Replacements in a minibinder against a PqqD family protein

The target was a PqqD family protein from unclassified Elusimicrobiota.

Target sequence: MAAKEIFRMTPKTAGKGTTWKHSEHVAWRKVAGEAVILDVDTAVYYSLNGVGLRIWELLGERKPEAEILDAITSEYDAPRQRIAEDLERLLRRLKKEGIIAPA

Starting binder sequence: SESAKEIIKEIIDKILDIIERVFLLELRKRKRSDDFDLNFYRFEPFRGELRALIRRVEEAADNPEEVLVEVKDFFSSDSIEEYLEELEEELED

A model of the two together, with the target as the first chain:
Amino acid sequence: MAAKEIFRMTPKTAGKGTTWKHSEHVAWRKVAGEAVILDVDTAVYYSLNGVGLRIWELLGERKPEAEILDAITSEYDAPRQRIAEDLERLLRRLKKEGIIAPA
Amino acid sequence: SESAKEIIKEIIDKILDIIERVFLLELRKRKRSDDFDLNFYRFEPFRGELRALIRRVEEAADNPEEVLVEVKDFFSSDSIEEYLEELEEELED
């Protein structure tokens, strides 16, 4: 098996099954249809709106990104490409804040 | 111990109670958005106080009862009520 196959691997199969979970130091509640999230280590807290609550719940169920995208696309009236872009942006932000981690 | 874990859980729940009160007041200030407008907000009120309190809880794993008194005193403090009053005044404009 040649090492060149590794270098030619495209990202279309990579990243599609990425699975995240809530970080261990997170405590959260559903409040007024939104997620209110406390990082117990930093004492910073966050909120996510109604779509974000749904995404946050699916992350807690350890759904892969692809399944989250499918679920949000079926539940909300927005173009799939917009949902995918916004989901990727949200996941990058949640990861940067340290409130999700790889499952 | 199991009793220490339960006290720590109670402390975290009380911290969440305060955060919920702050969030509900801040929610009244937000502009409305469409169904899919994905918004993520970061908040820091009382962060220094909350961080100090959480650190005390972690350090007192064998003796969380002393920290519970500090937590109850913090939640009864004038500084929390003053902050909530200030936030409510901002909303009345």

All structures and outcomes below were computed, and none was checked by experiment.

1. Y41F ranked higher than the starting design. In this strand position of the binder, the tyrosine had made a main-chain hydrogen bond with target S47. The phenylalanine bonded to target Y45 instead and rested against that residue, suggesting that the strand had slid along its partner. Removing the hydroxyl may have suited this contact with an aromatic neighbor. The variant became the parent.

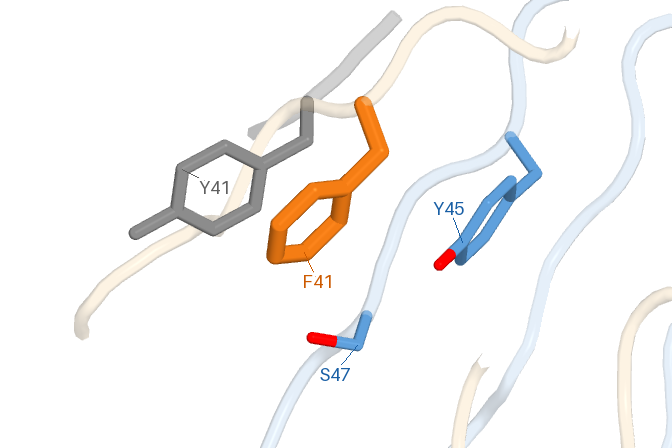
Y41F beside target Y45 and S47, with the old binder superposed on the new pose, the old side chain gray, the new one orange and target residues blue. Only one of the repeated predictions is pictured each time, with dashes for its possible hydrogen bonds; the text goes by what most predictions agree on, which may be fewer bonds.

2. F36Y was disfavored by the calculation. The phenylalanine, in the loop preceding the binder's strand, had lain against target V51, I55 and D86. Tyrosine left I55, reached target Y76, A78, R82 and I83, and hydrogen-bonded to D86. These additions did not pay off, perhaps because a hydroxyl is costly to accommodate in a largely nonpolar site. The parent was kept.

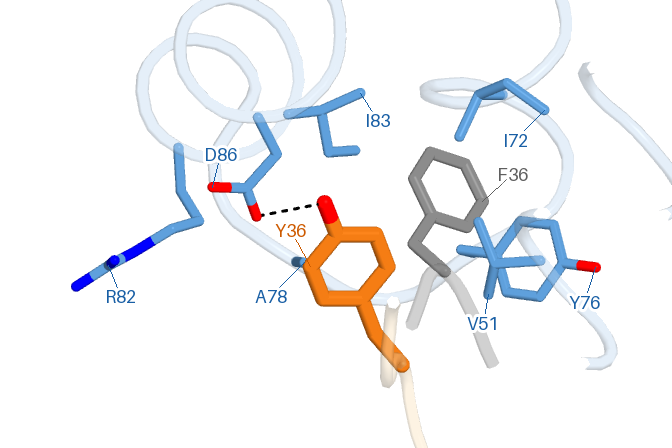
F36Y among target V51, I72, Y76, A78, R82, I83 and D86, with the old binder superposed on the new pose.

3. With I12Q, the modelled interface deteriorated. The isoleucine in the binder's first helix had touched target V40, and glutamine kept this contact while adding target A27. Both partners are nonpolar and offer an amide no side-chain hydrogen bond, which may explain the decline. The replacement was dropped.

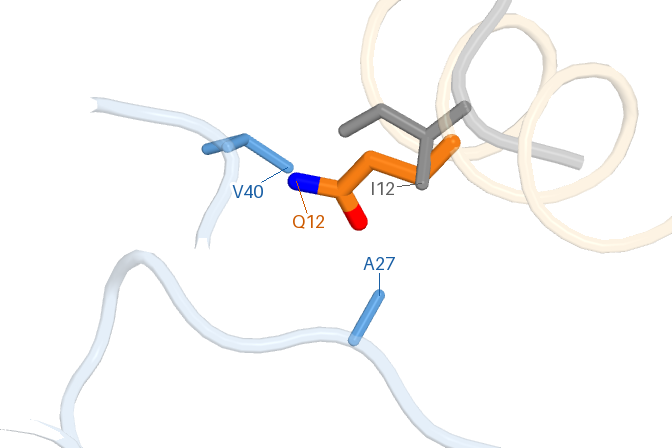
I12Q with target A27 and V40.

4. A4D+N39R+F43Y was superior by the score and became the parent. Binder position 4, in the first helix, had no lasting target contact before or after. The main-chain bond of loop residue 39 moved from target S47 to N49, and that of strand residue 43 from target A43 to Y45, restoring the starting alignment of the strands. Binder Y43 also lay against target Y45, Y46 and S47 and hydrogen-bonded to S47, while binder F36 gained target Y76 and A78. A better-seated strand and loop seemed a likely cause, but no single replacement could be credited.

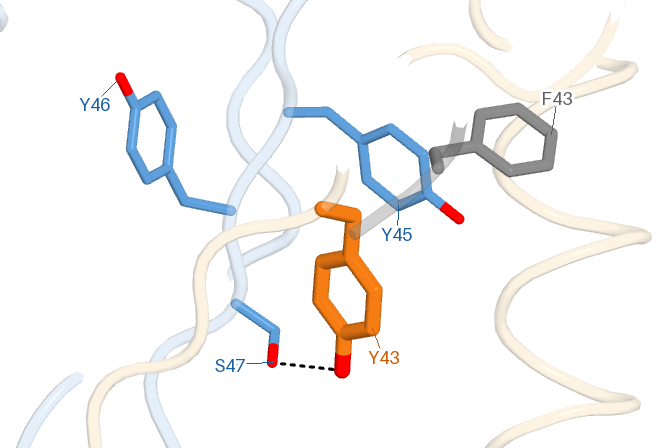
F43Y with target Y45, Y46 and S47, the old binder being superposed on the new pose.

5. F23V+Y43F was expected to enhance affinity. In the first helix, binder F23 had spread over target V31, E34, V36 and S47, whereas the smaller valine touched V36 and Y45. Returning position 43 to phenylalanine removed the extra hydrogen bond to target S47 but preserved the main-chain pairing and ring contacts. Binder I19 also gained target V36, so reduced bulk may have let the helix settle onto the target's sheet, although neither replacement was tested alone. This variant was carried forward as the parent.

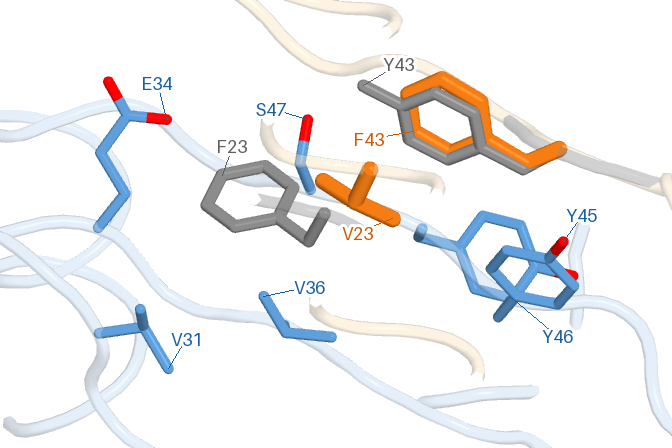
F23V and Y43F with target V31, E34, V36, Y45, Y46 and S47.

6. F36W+F43V ranked far lower than the parent and was discarded. Tryptophan retained the loop phenylalanine's contacts, added target I72 and R82, and formed hydrogen bonds to R82 and D86. Valine in the strand stayed paired with target Y45 but no longer reached Y46 or S47. The loss of ring coverage may have been responsible, or the tryptophan may have fitted poorly. As with tyrosine at position 36, a wider set of contacts did not bring a better result.

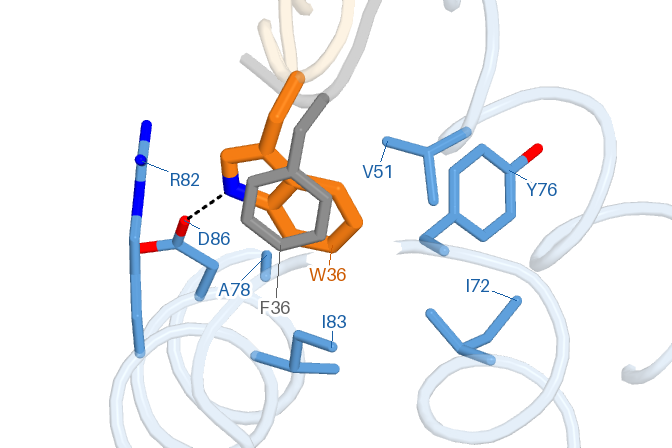
F36W among target V51, I72, Y76, A78, R82, I83 and D86.

7. V22I+R51K was inferior by the score, and the parent stood. Position 22 of the first helix touched target Y45 with either side chain. In the second helix, binder R51 had hydrogen-bonded to the main chain of target D41 and leaned on T42 and A43, while lysine kept only A43. The longer reach and broader bonding group of arginine plausibly suited this target loop, though the added bulk at position 22 could also have mattered.

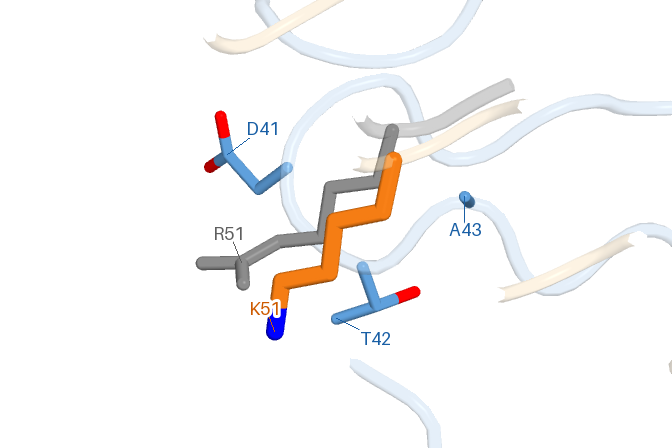
R51K with target D41, T42 and A43.

8. I15V+L27I+I54L left the modelled interface about as good as before. In the first helix, binder V15 met target L38 and binder I27 met target E34, where the previous side chains had only grazed them. Position 54 in the second helix remained against target V40. These peripheral sites appeared to tolerate exchanges among aliphatic residues, and the parent was retained.

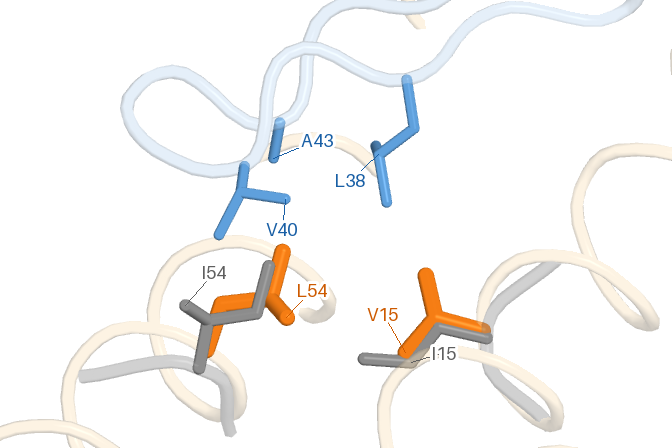
I15V and I54L with target L38, V40 and A43.

9. For L38N+F43L+R51F, the calculation predicted a large reduction in affinity. Binder L38 had extended from the loop to target V51, I55, D86 and L90, but asparagine made no persistent contact. Leucine at position 43 touched only target Y45 and lost the main-chain bond. Phenylalanine at position 51 lay against target D41, T42 and A43 without the arginine's hydrogen bond. Vacating a hydrophobic patch between target helices was probably costly, but every replacement removed something and their shares were unresolved. None was kept.

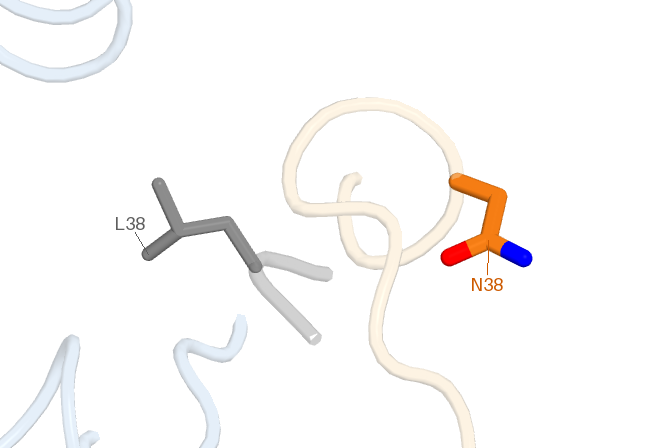
L38N, with the old binder superposed on the new pose and no target residue near enough to be drawn.

10. F43Y+P45K ranked about level with the parent, which was kept. Tyrosine regained the hydrogen bond to target S47 while preserving the strand's other contacts at that position. In the following loop, lysine maintained the proline's main-chain bond to target Y45. Unless opposing effects cancelled, the ring at position 43 mattered more than its hydroxyl, and position 45 did not require proline.

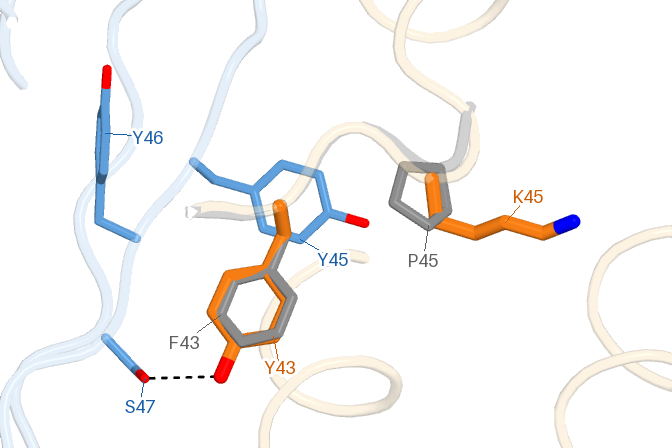
F43Y and P45K with target Y45, Y46 and S47.

11. The calculation disfavored L16M+L24P, both in the first helix. Methionine kept the leucine's contacts with target A27, W28 and R29 and extended to target V36 and L38. Proline gave up the contact of binder L24 with target V31. Because proline lacks the amide hydrogen needed for helical bonding, it may have distorted the helix, consistent with binder I19 losing target V36. The methionine's own effect remained unknown, and the pair was dropped.

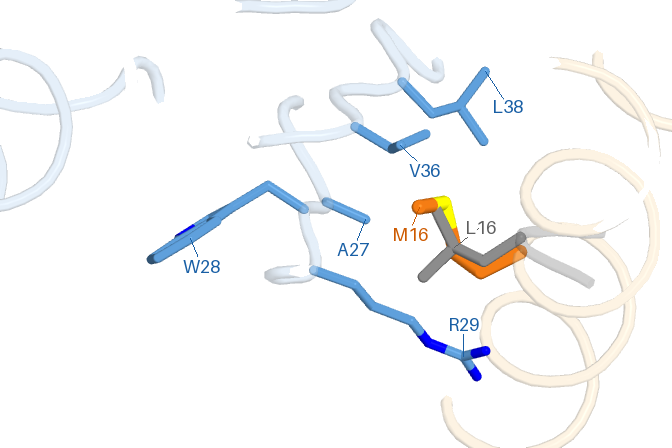
L16M with target A27, W28, R29, V36 and L38.

12. D34L made the modelled interface deteriorate sharply and was not adopted. Neither side chain at this binder loop position was in sustained contact with the target, and the small changes elsewhere did not account for the result. Aspartate may have helped shape the loop that presents binder F36 and L38. Its charge could also have mattered, since it had formed a salt bridge with target R82 in the starting design.

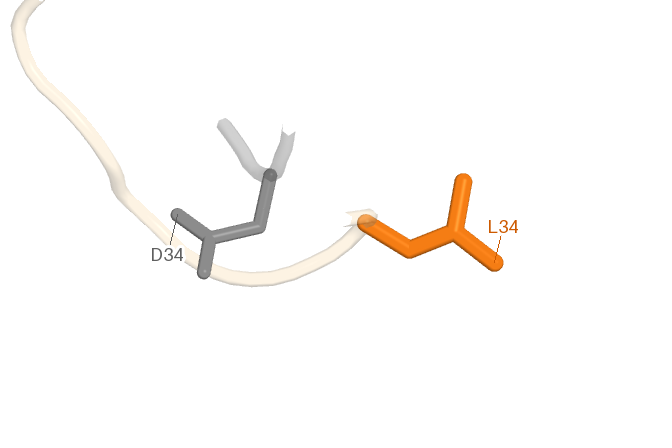
D34L, with no target residue near enough to be drawn.

13. D37E+R39K+F43V was far inferior by the score, leaving the parent in place. Binder D37 had made a hydrogen bond involving the main chain with target N49, but glutamate merely brushed target S47, L48 and N49. Lysine at position 39 paired with S47 instead of N49, and valine at position 43 retained only a contact with target Y45. The binder shifted, and its L38 left target V51. The loop and strand seemed to have lost their seating together, with no one replacement identifiable as the cause.

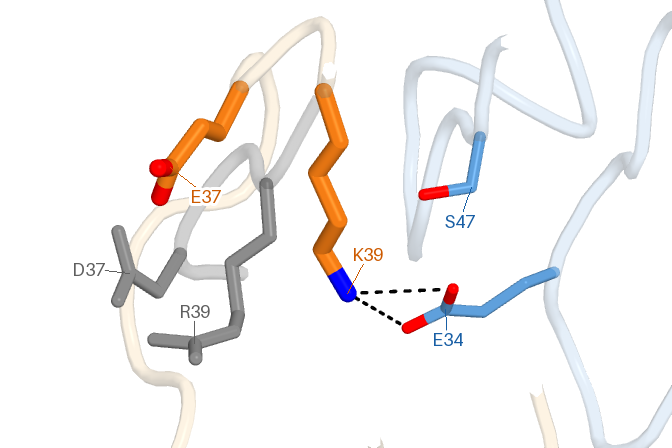
D37E and R39K near target E34 and S47, with the old binder superposed on the new pose.

14. I15W+D37K was expected to reduce affinity greatly and was set aside. Tryptophan in the first helix pressed on target L38, which isoleucine had hardly reached, and lysine in the loop preserved the hydrogen bond to target N49. Nevertheless the binder moved, separating its L16 from target W28, its V22 from target Y45 and its L38 from target V51. The bulky indole may have displaced the helix, or the charge reversal may have unsettled the loop.

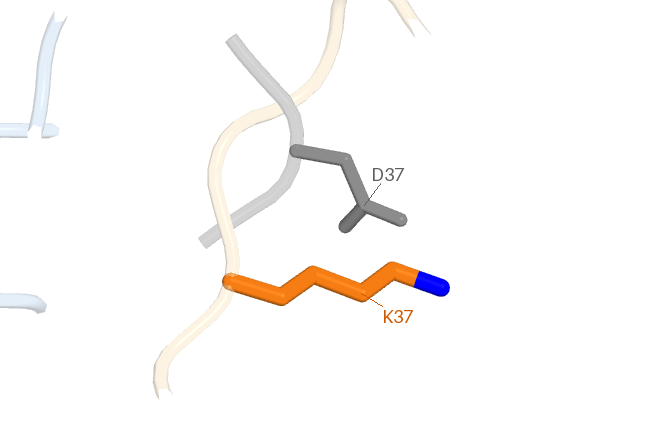
D37K, with the old binder superposed on the new pose and no target residue near enough to be drawn.

15. F40L made no appreciable difference to the score. The binder's strand phenylalanine had occupied a pocket lined by target Y46, L48, L90, R93, L94, E97 and I99. Leucine lost L90 and E97 but kept the rest, including the hydrogen bond to R93, while bonds from the binder loop to target N49 were also lost. The pocket thus appeared to accept a large aliphatic group in place of a ring. The parent kept F40.

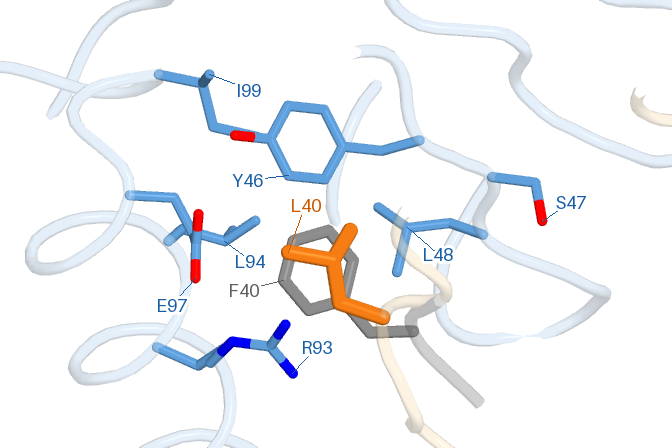
F40L with target Y46, S47, L48, R93, L94, E97 and I99.

16. I19N+F36I+E44L ranked far lower, and the complex could not be modelled reliably. In the parent, binder I19 had joined the first helix to target V36, L38 and Y45, F36 had filled the site between target helices, and loop residue E44 had scarcely met target Y45. No new contacts could be assigned. Making one hydrophobic anchor polar while shrinking another may have been too much to lose at once. The variant was discarded.

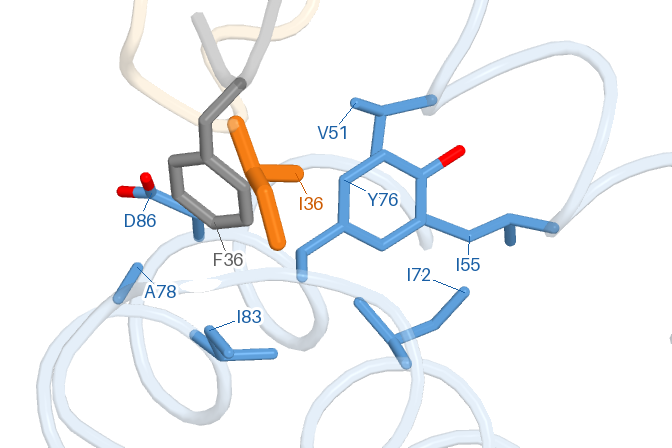
F36I among target V51, I55, I72, Y76, A78, I83 and D86, with the variant superposed on the earlier design's pose.

17. R39G+R42Y was strongly disfavored by the calculation and was not retained. Glycine preserved the loop's main-chain bonds to target N49 but lost the arginine's packing there. Tyrosine in the strand still lay on target V44 and Y46, yet could not replace the salt bridge from binder R42 to target E97. Loss of that charge pair, greater loop flexibility, or both could explain the decline.

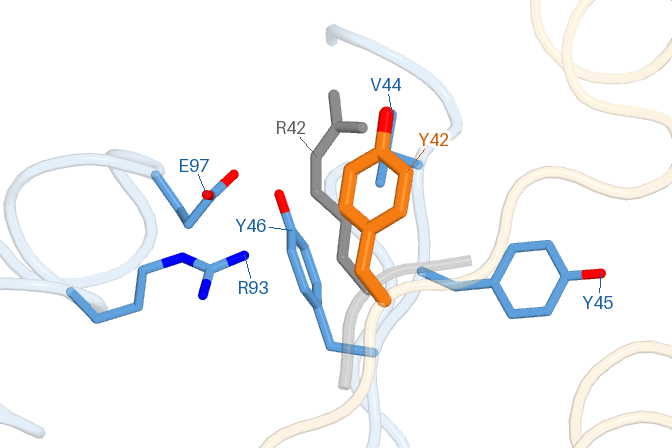
R42Y with target V44, Y45, Y46, R93 and E97.

The best design was variant 5, which ranked far higher than the start and had a confidently predicted interface. It carried A4D+F23V+N39R+Y41F, with position 43 back at phenylalanine.

Final binder sequence: SESDKEIIKEIIDKILDIIERVVLLELRKRKRSDDFDLRFFRFEPFRGELRALIRRVEEAADNPEEVLVEVKDFFSSDSIEEYLEELEEELED

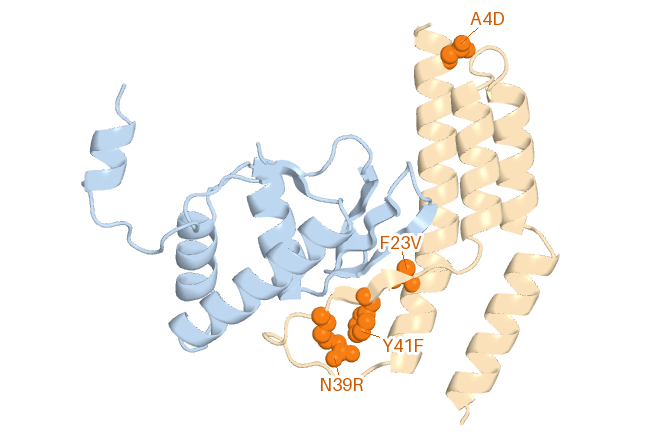
The final complex, with the target pale blue, the binder pale orange and side chains that differ from the start shown as orange spheres.

Overall, the predictions favored a binder strand paired with the target's edge from Y45 to N49, supported by hydrophobic anchors. On the binder, these were phenylalanine at 36 and leucine at 38 against the target helices, phenylalanine or leucine at 40 in the pocket near target L48 and L94, and an aromatic ring at 43 over target Y45 to S47. Phenylalanine was preferred to tyrosine at 41. The favored first helix presented aliphatic I12, L16, I19, V23 and L24 to the target's sheet and adjoining loop, with D17 and E20 forming salt bridges to target R29. The best design also had arginines at 39, 42 and 51, facing target N49, E97 and the D41 main chain, respectively.

Among single replacements, the predictions argued against tyrosine at binder position 36, glutamine at 12 and especially leucine in place of D34. Evidence from combined replacements, and therefore less certain, also counted against polar residues at 19 or 38, nonaromatic residues at 43, tryptophan at 15 or 36, proline within the first helix, and replacing D37 or the three arginines.